User: The target is dUTP diphosphatase: MSGVLPVRRLDPAAVLPTRAHADDAGLDLYALETATIPPGEGSVLRTGVAVAVPAGHVGLVCDRSSMAKRGLKTAGGVVDAGYRGEVGVVVWNLSRQPHRVNQGERIAQMLVVPISTPAPADAQDLGATTRGASGFGSTGR
The starting binder is a nanobody: QLQLVESGGGLVQAGGSMRLSCAASRNIASFLLGWHRQAPGKQRELVAKIYRRITNYADSVKGRFTISRDNTKNTVYLQMNSLKVEDTAVYYCAAHVFDEGEYYWGQGTQVTVSS

In silico complex, binder last:
């Protein structure tokens, strides 16, 4: 686990995920194929890779700022520790222009994040806190 | 292993409509499904694809063709309207199964559009 994330190429054209700097949070994910995404539409982009996310962790697929500034929004994704299939990246074009994503272009990044997976249980009360029920949709700031 | 079986092809007059069906041997809810076509002497080309609620179309068919699916019947459809002679081809159903990293193809169904 430490220092290595196993990655399998599922296609010869696949580019292994990389970090630009060793201490960057995210691994860049690369497009397997060229695609053009029309204005207001989405697409699922293939990476051609599978990853072995370690037990107790999740792979979080997140936007890259360079894609976001073009108006290309990554829908995000959860890569479970047990998942061994291909990582796909859903992207929506929120701009008014078509955008071409070239084969080998960096289309998203993936964080490998420690998580807990507690079993949910039906509860009558959640206990009191200073925050209470406020926060979601509140305008306190 | 996934089996894909196309049906609904045949002869149709230009300006007409036709619906293709592709029955899958397994649940399709998580697949990237598509229709491709190959005219004589030409390369196979993507016509339409669907992933969950996301659809994409080739420019040549946009506005005329509609891809859809019925997950309860494990079936993907291609509704083809305003057909042109240029739409004549063998149409293939395809599925990319992300969980496996595998692509599957049907045997194809002929669509012939007569003038």
């Amino acid at each position: 686990m430490s220092g290595v994330l196993p990655v399998r190429r599922l296609d010869p054209a696949a580019v292994l995920p990389t970090r630009a700097h060793a201490d960057d949070a995210g691994l860049d994910l690369y497009a397997l194929e060229t695609a053009t995404i029309p204005p207001g539409e989405g697409s699922v982009l293939r990476t051609g890779v599978a990853v072995a996310v370690p037990a107790g962790h999740v792979g979080l697929v997140c936007d890259r700022s360079s894609m976001a500034k073009r108006g290309l929004k990554t829908a995000g994704g959860v890569v479970d520790a047990g998942y061994r299939g291909e990582v796909g990246v859903v992207v929506w074009n929120l701009s008014r222009q078509p955008h071409r994503v070239n084969q080998g272009e960096r289309i998203a990044q993936m964080l490998v994040v420690p998580i807990s997976t507690p079993a949910p249980a039906d509860a009558q009360d959640l206990g009191a806190t200073t925050r209470g029920a406020s926060g979601f949709g509140s305008t306190g700031r | 292993q996934l089996q894909l079986v196309e049906s609904g092809g045949g002869l149709v007059q230009a300006g007409g409509s036709m619906r293709l069906s592709c029955a899958a041997s397994r649940n399709i809810a998580s697949f990237l499904l598509g229709w491709h076509r190959q005219a004589p002497g030409k390369q196979r080309e993507l016509v339409a694809k669907i992933y969950r609620r996301i659809t994409n179309y080739a420019d040549s068919v946009k506005g005329r063709f509609t891809i859809s699916r019925d997950n309860t019947k494990n079936t993907v459809y291609l509704q083809m309207n305003s057909l042109k002679v240029e739409d004549t081809a063998v149409y293939y159903c395809a599925a990319h199964v992300f969980d496996e990293g595998e692509y599957y193809w049907g045997q194809g169904t002929q669509v012939t559009v007569s003038s």
Where do they meet?

Advisor: The nanobody's CDR loops cover target strands bearing E41 to V44, R46, G88 and W92, plus a loop from Y83 to E86. Numbering is sequential along each chain, with no antibody scheme. All structures and binding outcomes here are computed predictions, not measurements.

User: Call the best design so far the template. True or false: swapping L to S at position 32 would boost the binder's affinity.

Advisor: False; predicted affinity drops sharply. In CDR1, L32 rests against target V44, while serine leaves no reliable pose. The small polar group probably cannot replace that hydrophobic contact.

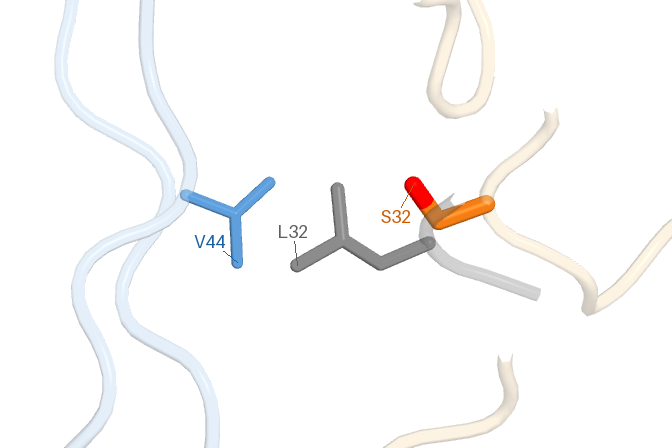
L to S at position 32 beside target V44, with the old side chain gray, the new one orange and the target blue. Each close-up shows one of several predicted models, with close polar atoms joined by dashes; the text counts only contacts that most of the models share.

User: How should I to L at position 54 rank against the template?

Advisor: Above it in predicted binding, so this becomes the template. Both CDR2 side chains meet target G42, S43 and W92, but binder K49 gains a hydrogen bond to S43. Leucine's different branching may let the loop settle better.

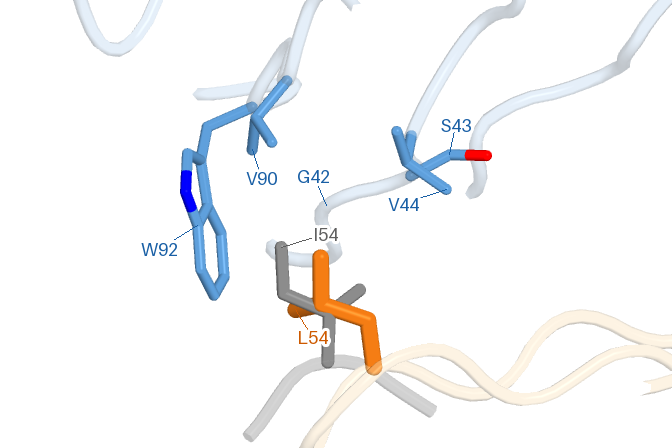
I to L at position 54, with target G42, S43 and W92.

User: Describe how the variant with L to S at position 54 binds.

Advisor: Far more weakly than the template, by prediction. Leucine covers target G42, S43 and W92; with serine, no dependable arrangement emerges. This patch seems to need more nonpolar bulk.

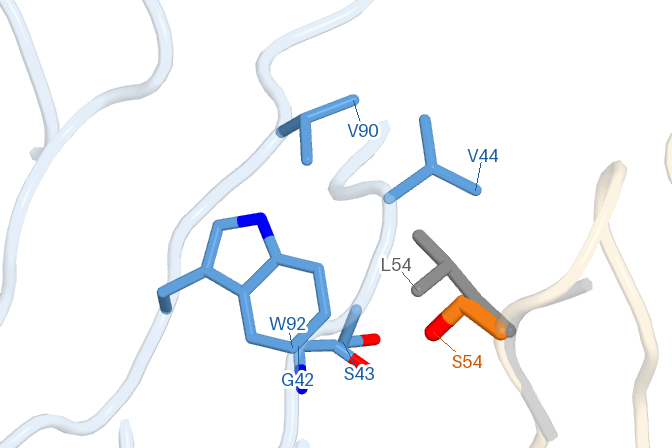
L to S at position 54, overlaid on the earlier pose, with target G42, S43 and W92.

User: Does F to K at position 98 give a tighter hold?

Advisor: Seemingly not; the modelled grip loosens greatly. F98 in CDR3 lies against target V44, R46, E86 and G88, its backbone hydrogen-bonding to Y83 and E86. The lysine variant cannot be placed reliably, perhaps because a flexible, charged chain poorly replaces a flat ring.

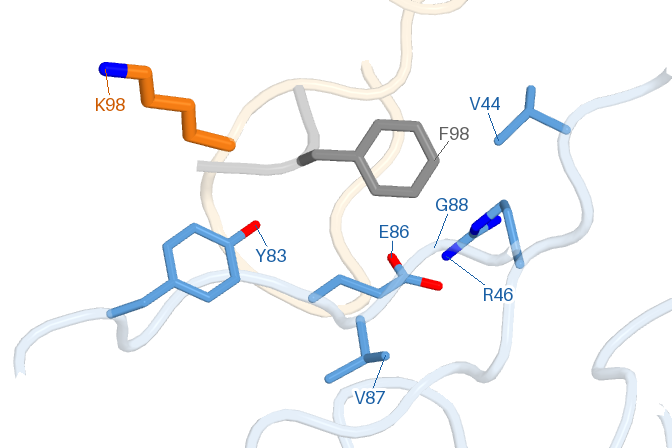
F to K at position 98, overlaid on the earlier pose, with target V44, R46 and E86.

User: True or false: R to Y at position 52 together with D to E at position 99 would raise affinity.

Advisor: True, predicted affinity rises, and both swaps join the template. Position 52 in CDR2 has no lasting target contact either way. In CDR3, D99 grazes target Y83 and G85, and the longer E99 also brushes R84. These contacts don't explain the gain, and neither swap can be credited alone.

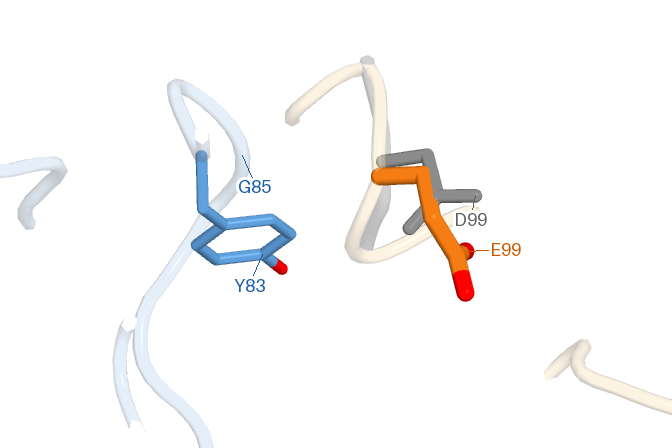
D to E at position 99, with target Y83 and G85.

User: Where does T to Y at position 55 rank?

Advisor: About level in predicted binding, so the template keeps threonine. Either CDR2 residue only skims target E41 and G42. Binder N56 stops packing against target S43, at little apparent cost.

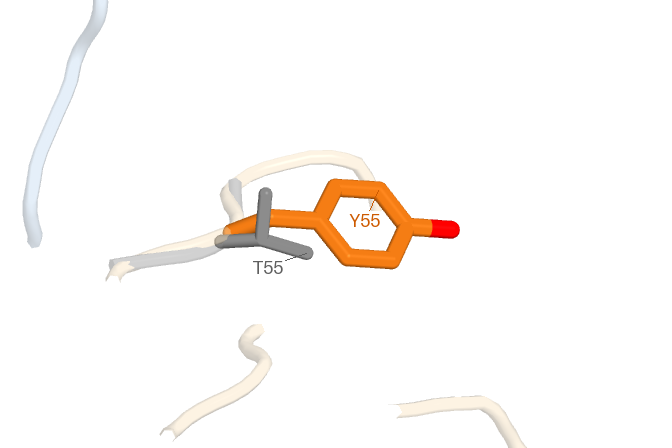
T to Y at position 55, with no target residue near enough to draw.

User: Describe binding after Y to S at position 103.

Advisor: It is predicted to be tighter, and serine is carried forward. This CDR3 tyrosine leans on target R46, whereas serine hardly reaches it. Removing the ring might ease crowding around the arginine, though the contacts alone don't establish why.

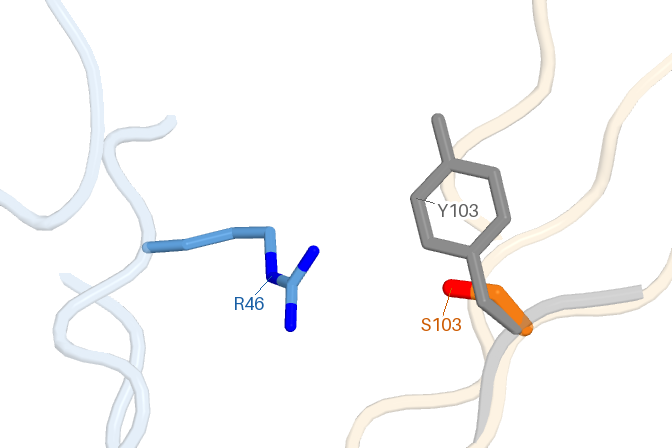
Y to S at position 103, with target R46.

User: Does S to D at position 30 strengthen the grip?

Advisor: Seemingly not; the computed grip stays similar, and the template stands. Neither CDR1 residue steadily touches the target, so the added charge probably has little to act on.

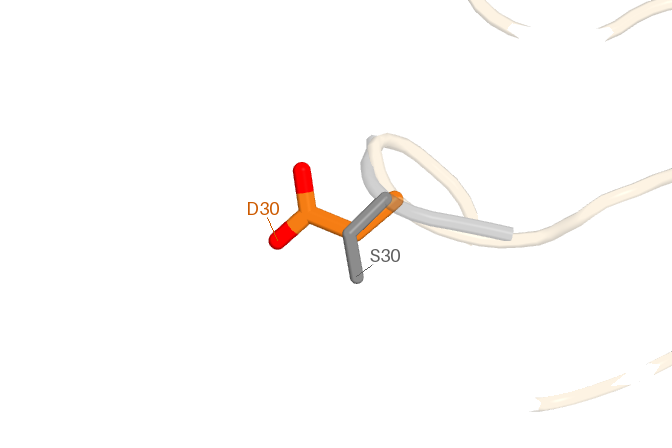
S to D at position 30, with no target residue near enough to draw.

User: True or false: F to H at position 98 would improve affinity.

Advisor: False; expected affinity falls steeply. Phenylalanine's fit against target V44, R46, E86 and G88 gives way to an uncertain pose. Histidine is aromatic but smaller and more polar, suggesting that a ring alone is insufficient.

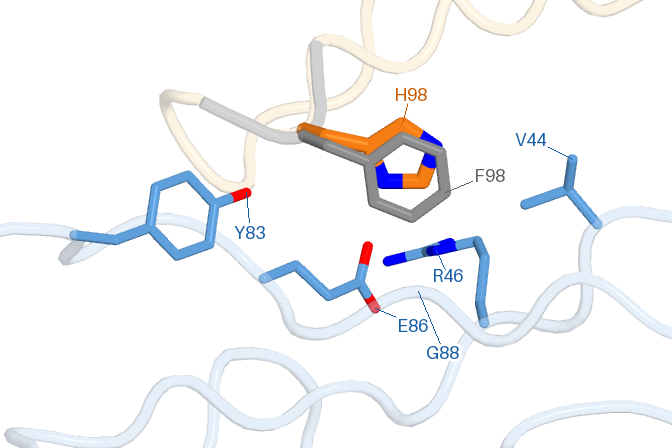
F to H at position 98, with target V44, R46 and E86.

User: How does L to Y at position 54 rank?

Advisor: Below the template in predicted binding. By this step, L54 touches target V90 as well as G42, S43 and W92. Tyrosine keeps the others but loses S43, so its larger ring may suit the surface less well.

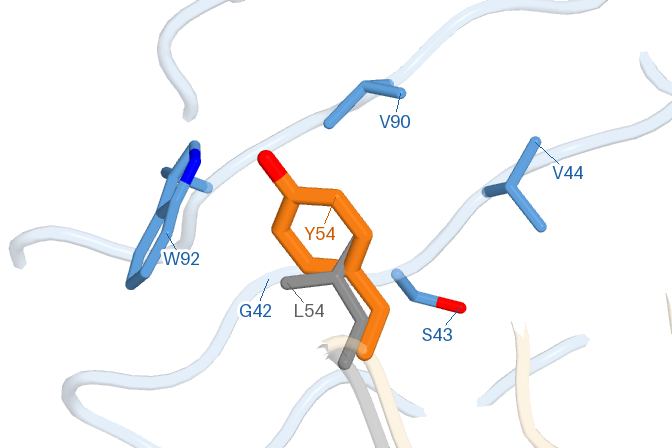
L to Y at position 54, with target S43, V90 and W92.

User: Describe what Y to Q at position 51 does to binding.

Advisor: Modelled binding becomes much weaker. Glutamine still meets target V44 from CDR2, and binder F98 picks up target V87. However, binder L32 loses target V44, and binder L54 loses target V90. The tyrosine ring may organize the packing around it.

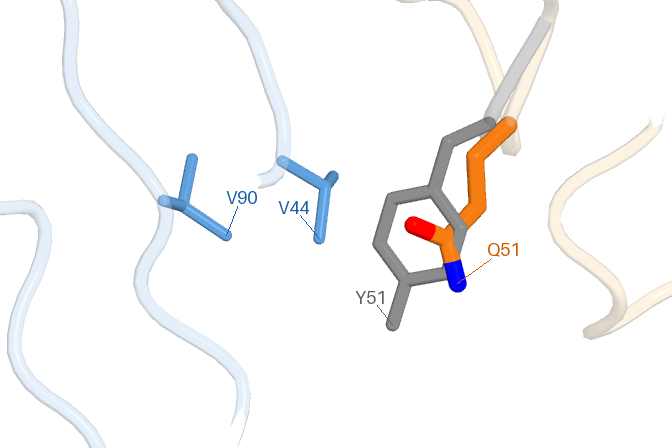
Y to Q at position 51, with target V44 and V90.

User: Does the binder hold on more tightly with G to Q at position 101?

Advisor: Seemingly not; its predicted grip loosens. The CDR3 glycine only grazes target L10 and E86. Glutamine packs against target L10 and G85 and hydrogen-bonds to R8 and the R84 backbone, but binder F98 loses its backbone bond to target Y83. The new contacts may come at the price of shifting the loop.

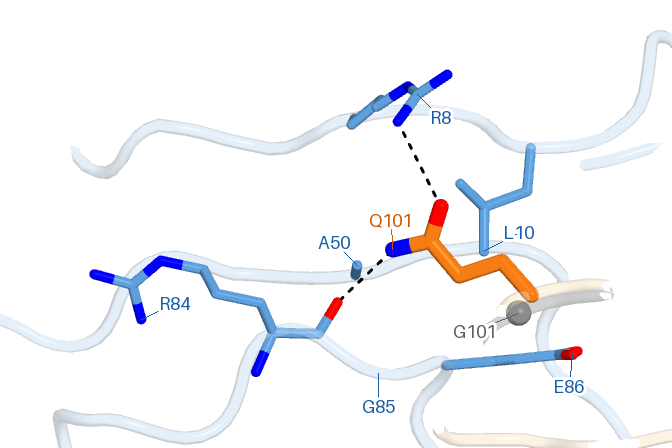
G to Q at position 101, with target R8, L10, R84 and G85.

User: True or false: N to H at position 56 would increase affinity.

Advisor: False; computed affinity goes down. N56 in CDR2 hydrogen-bonds to target S43 and the G42 backbone. Histidine bonds to the backbone of target T36 instead, and binder K49 loses a bond to the backbone of target V44. The compact amide seems better matched to this strand.

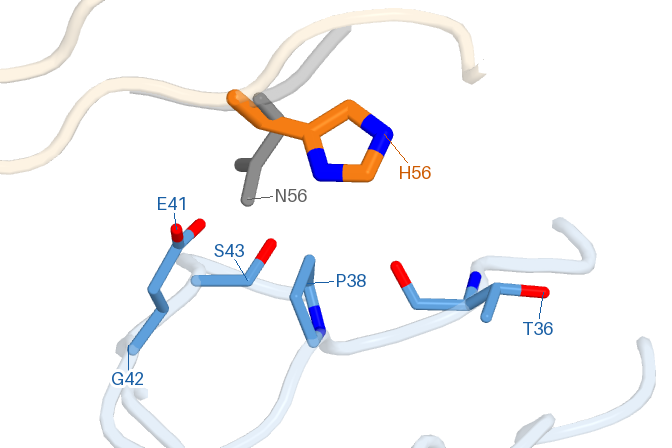
N to H at position 56, with target T36, G42 and S43.

User: Where should L to K at position 54 be ranked?

Advisor: Far below the template in modelled binding. Lysine still reaches target G42, V90 and W92, but both it and binder N56 lose their packing against target S43. A charge beside valine and tryptophan is probably costly.

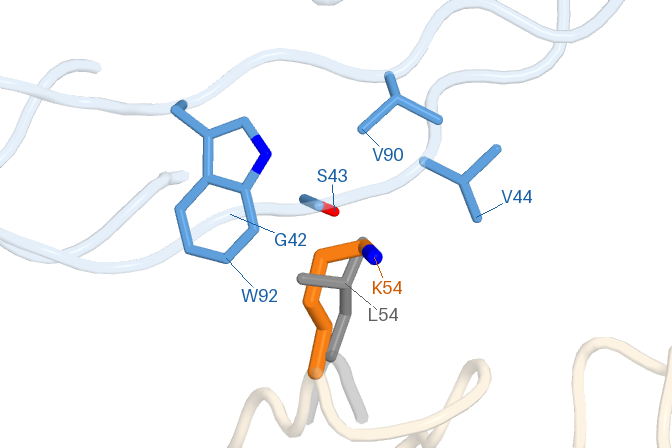
L to K at position 54, with target S43, V90 and W92.

User: Describe how F to R at position 98 compares with the template.

Advisor: It is expected to bind much more weakly. No trustworthy pose replaces phenylalanine's packing against target V44, R46, E86 and G88. Arginine could in principle pair with E86, but as with lysine and histidine, losing the nonpolar ring appears to dominate.

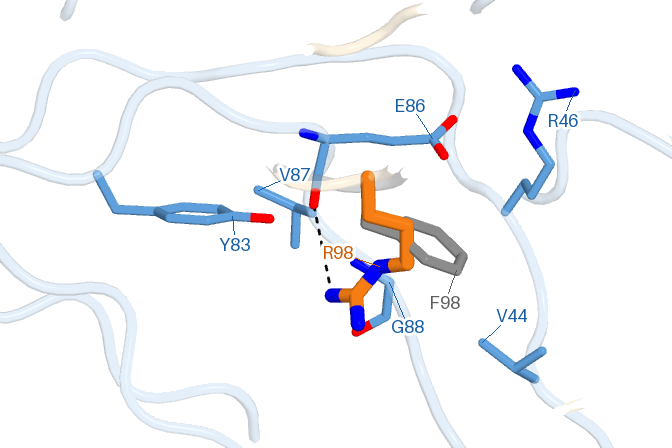
F to R at position 98, with target V44, R46 and E86.

User: Does E to G at position 99, combined with S to L at position 103, tighten the hold?

Advisor: Seemingly not; the predicted hold is far looser. Glycine still skims target Y83 and G85 but loses R84, while leucine gives up serine's faint contact with target R46. Such small changes hardly explain the drop. Glycine might make CDR3 too flexible, but this step cannot separate the swaps.

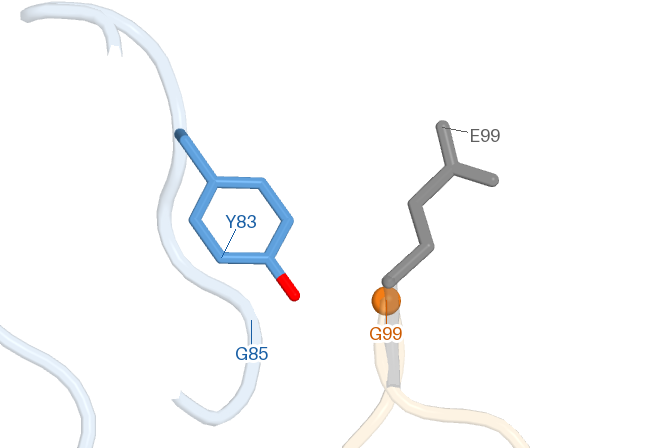
E to G at position 99, with target Y83 and G85.

User: True or false: H to E at position 96 would boost affinity.

Advisor: False; predicted affinity falls a long way. H96 in CDR3 packs against and hydrogen-bonds to both target R46 and E86. Glutamate forms a salt bridge with R46 but loses E86, and binder L54 loses target V90. Repulsion from E86 may outweigh the new charge pair.

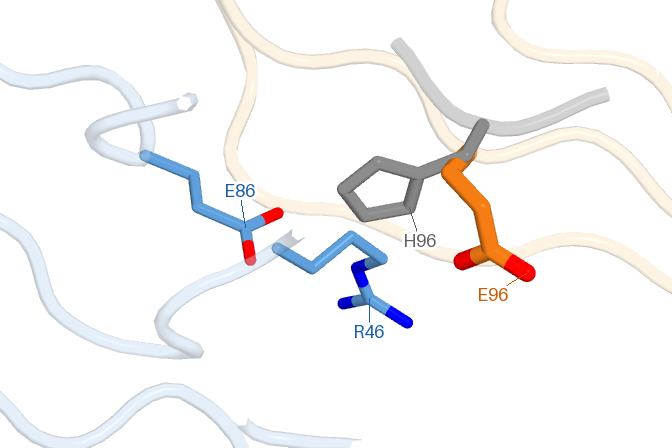
H to E at position 96, with target R46 and E86.

User: How should L to F at position 32 rank?

Advisor: Below the template in computed binding. L32 now touches target V44 and R46, whereas phenylalanine keeps only V44, and binder K49 loses its bond to that valine's backbone. Alongside the serine result, this suggests that both shape and hydrophobicity matter.

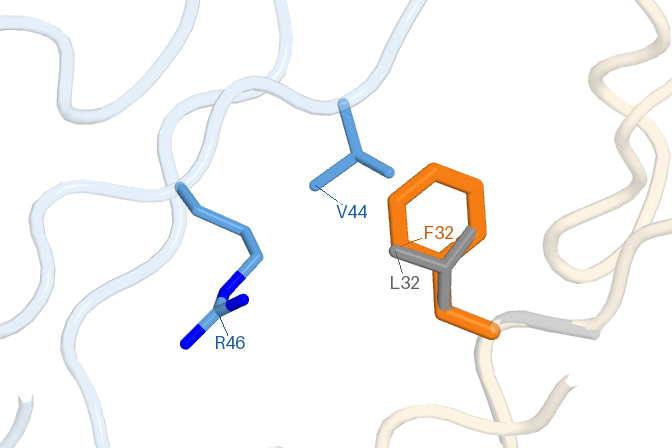
L to F at position 32, with target V44 and R46.

User: Which design is best overall?

Advisor: The one carrying R to Y at position 52, I to L at position 54, D to E at position 99 and Y to S at position 103: QLQLVESGGGLVQAGGSMRLSCAASRNIASFLLGWHRQAPGKQRELVAKIYYRLTNYADSVKGRFTISRDNTKNTVYLQMNSLKVEDTAVYYCAAHVFEEGESYWGQGTQVTVSS
It is predicted to bind far better than the starting nanobody, with moderate confidence in the modelled interface.

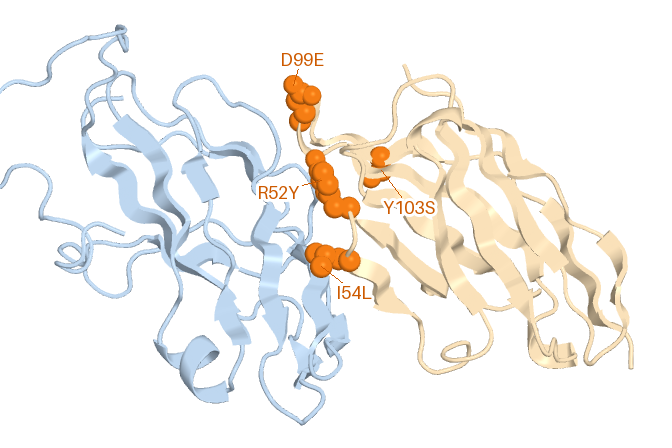
The final complex, with the target pale blue, the binder pale orange and side chains changed from the start as orange spheres.

User: What does this target want from a binder?

Advisor: The predictions favor closely fitted nonpolar packing: binder F98 against target V44, R46, E86 and G88, binder L32 and Y51 on target V44, and binder L54 across target G42, S43, V90 and W92.

Polar contacts complete the modelled interface. Binder H96 bridges target R46 and E86, while binder N56 and K49 hydrogen-bond along target G42 to V44. Framework K62 forms a salt bridge with target E41, though neither lysine is tested by a swap.

On the binder, the predictions also favor serine over tyrosine at 103, and Y52 with E99 as a pair, while tolerating aspartate at 30 and tyrosine at 55. They argue against serine or bulky rings at 32 and 54, lysine at 54, polar or charged replacements at 98, glutamine at 51 or 101, histidine at 56 and glutamate at 96, even where a swap adds new contacts.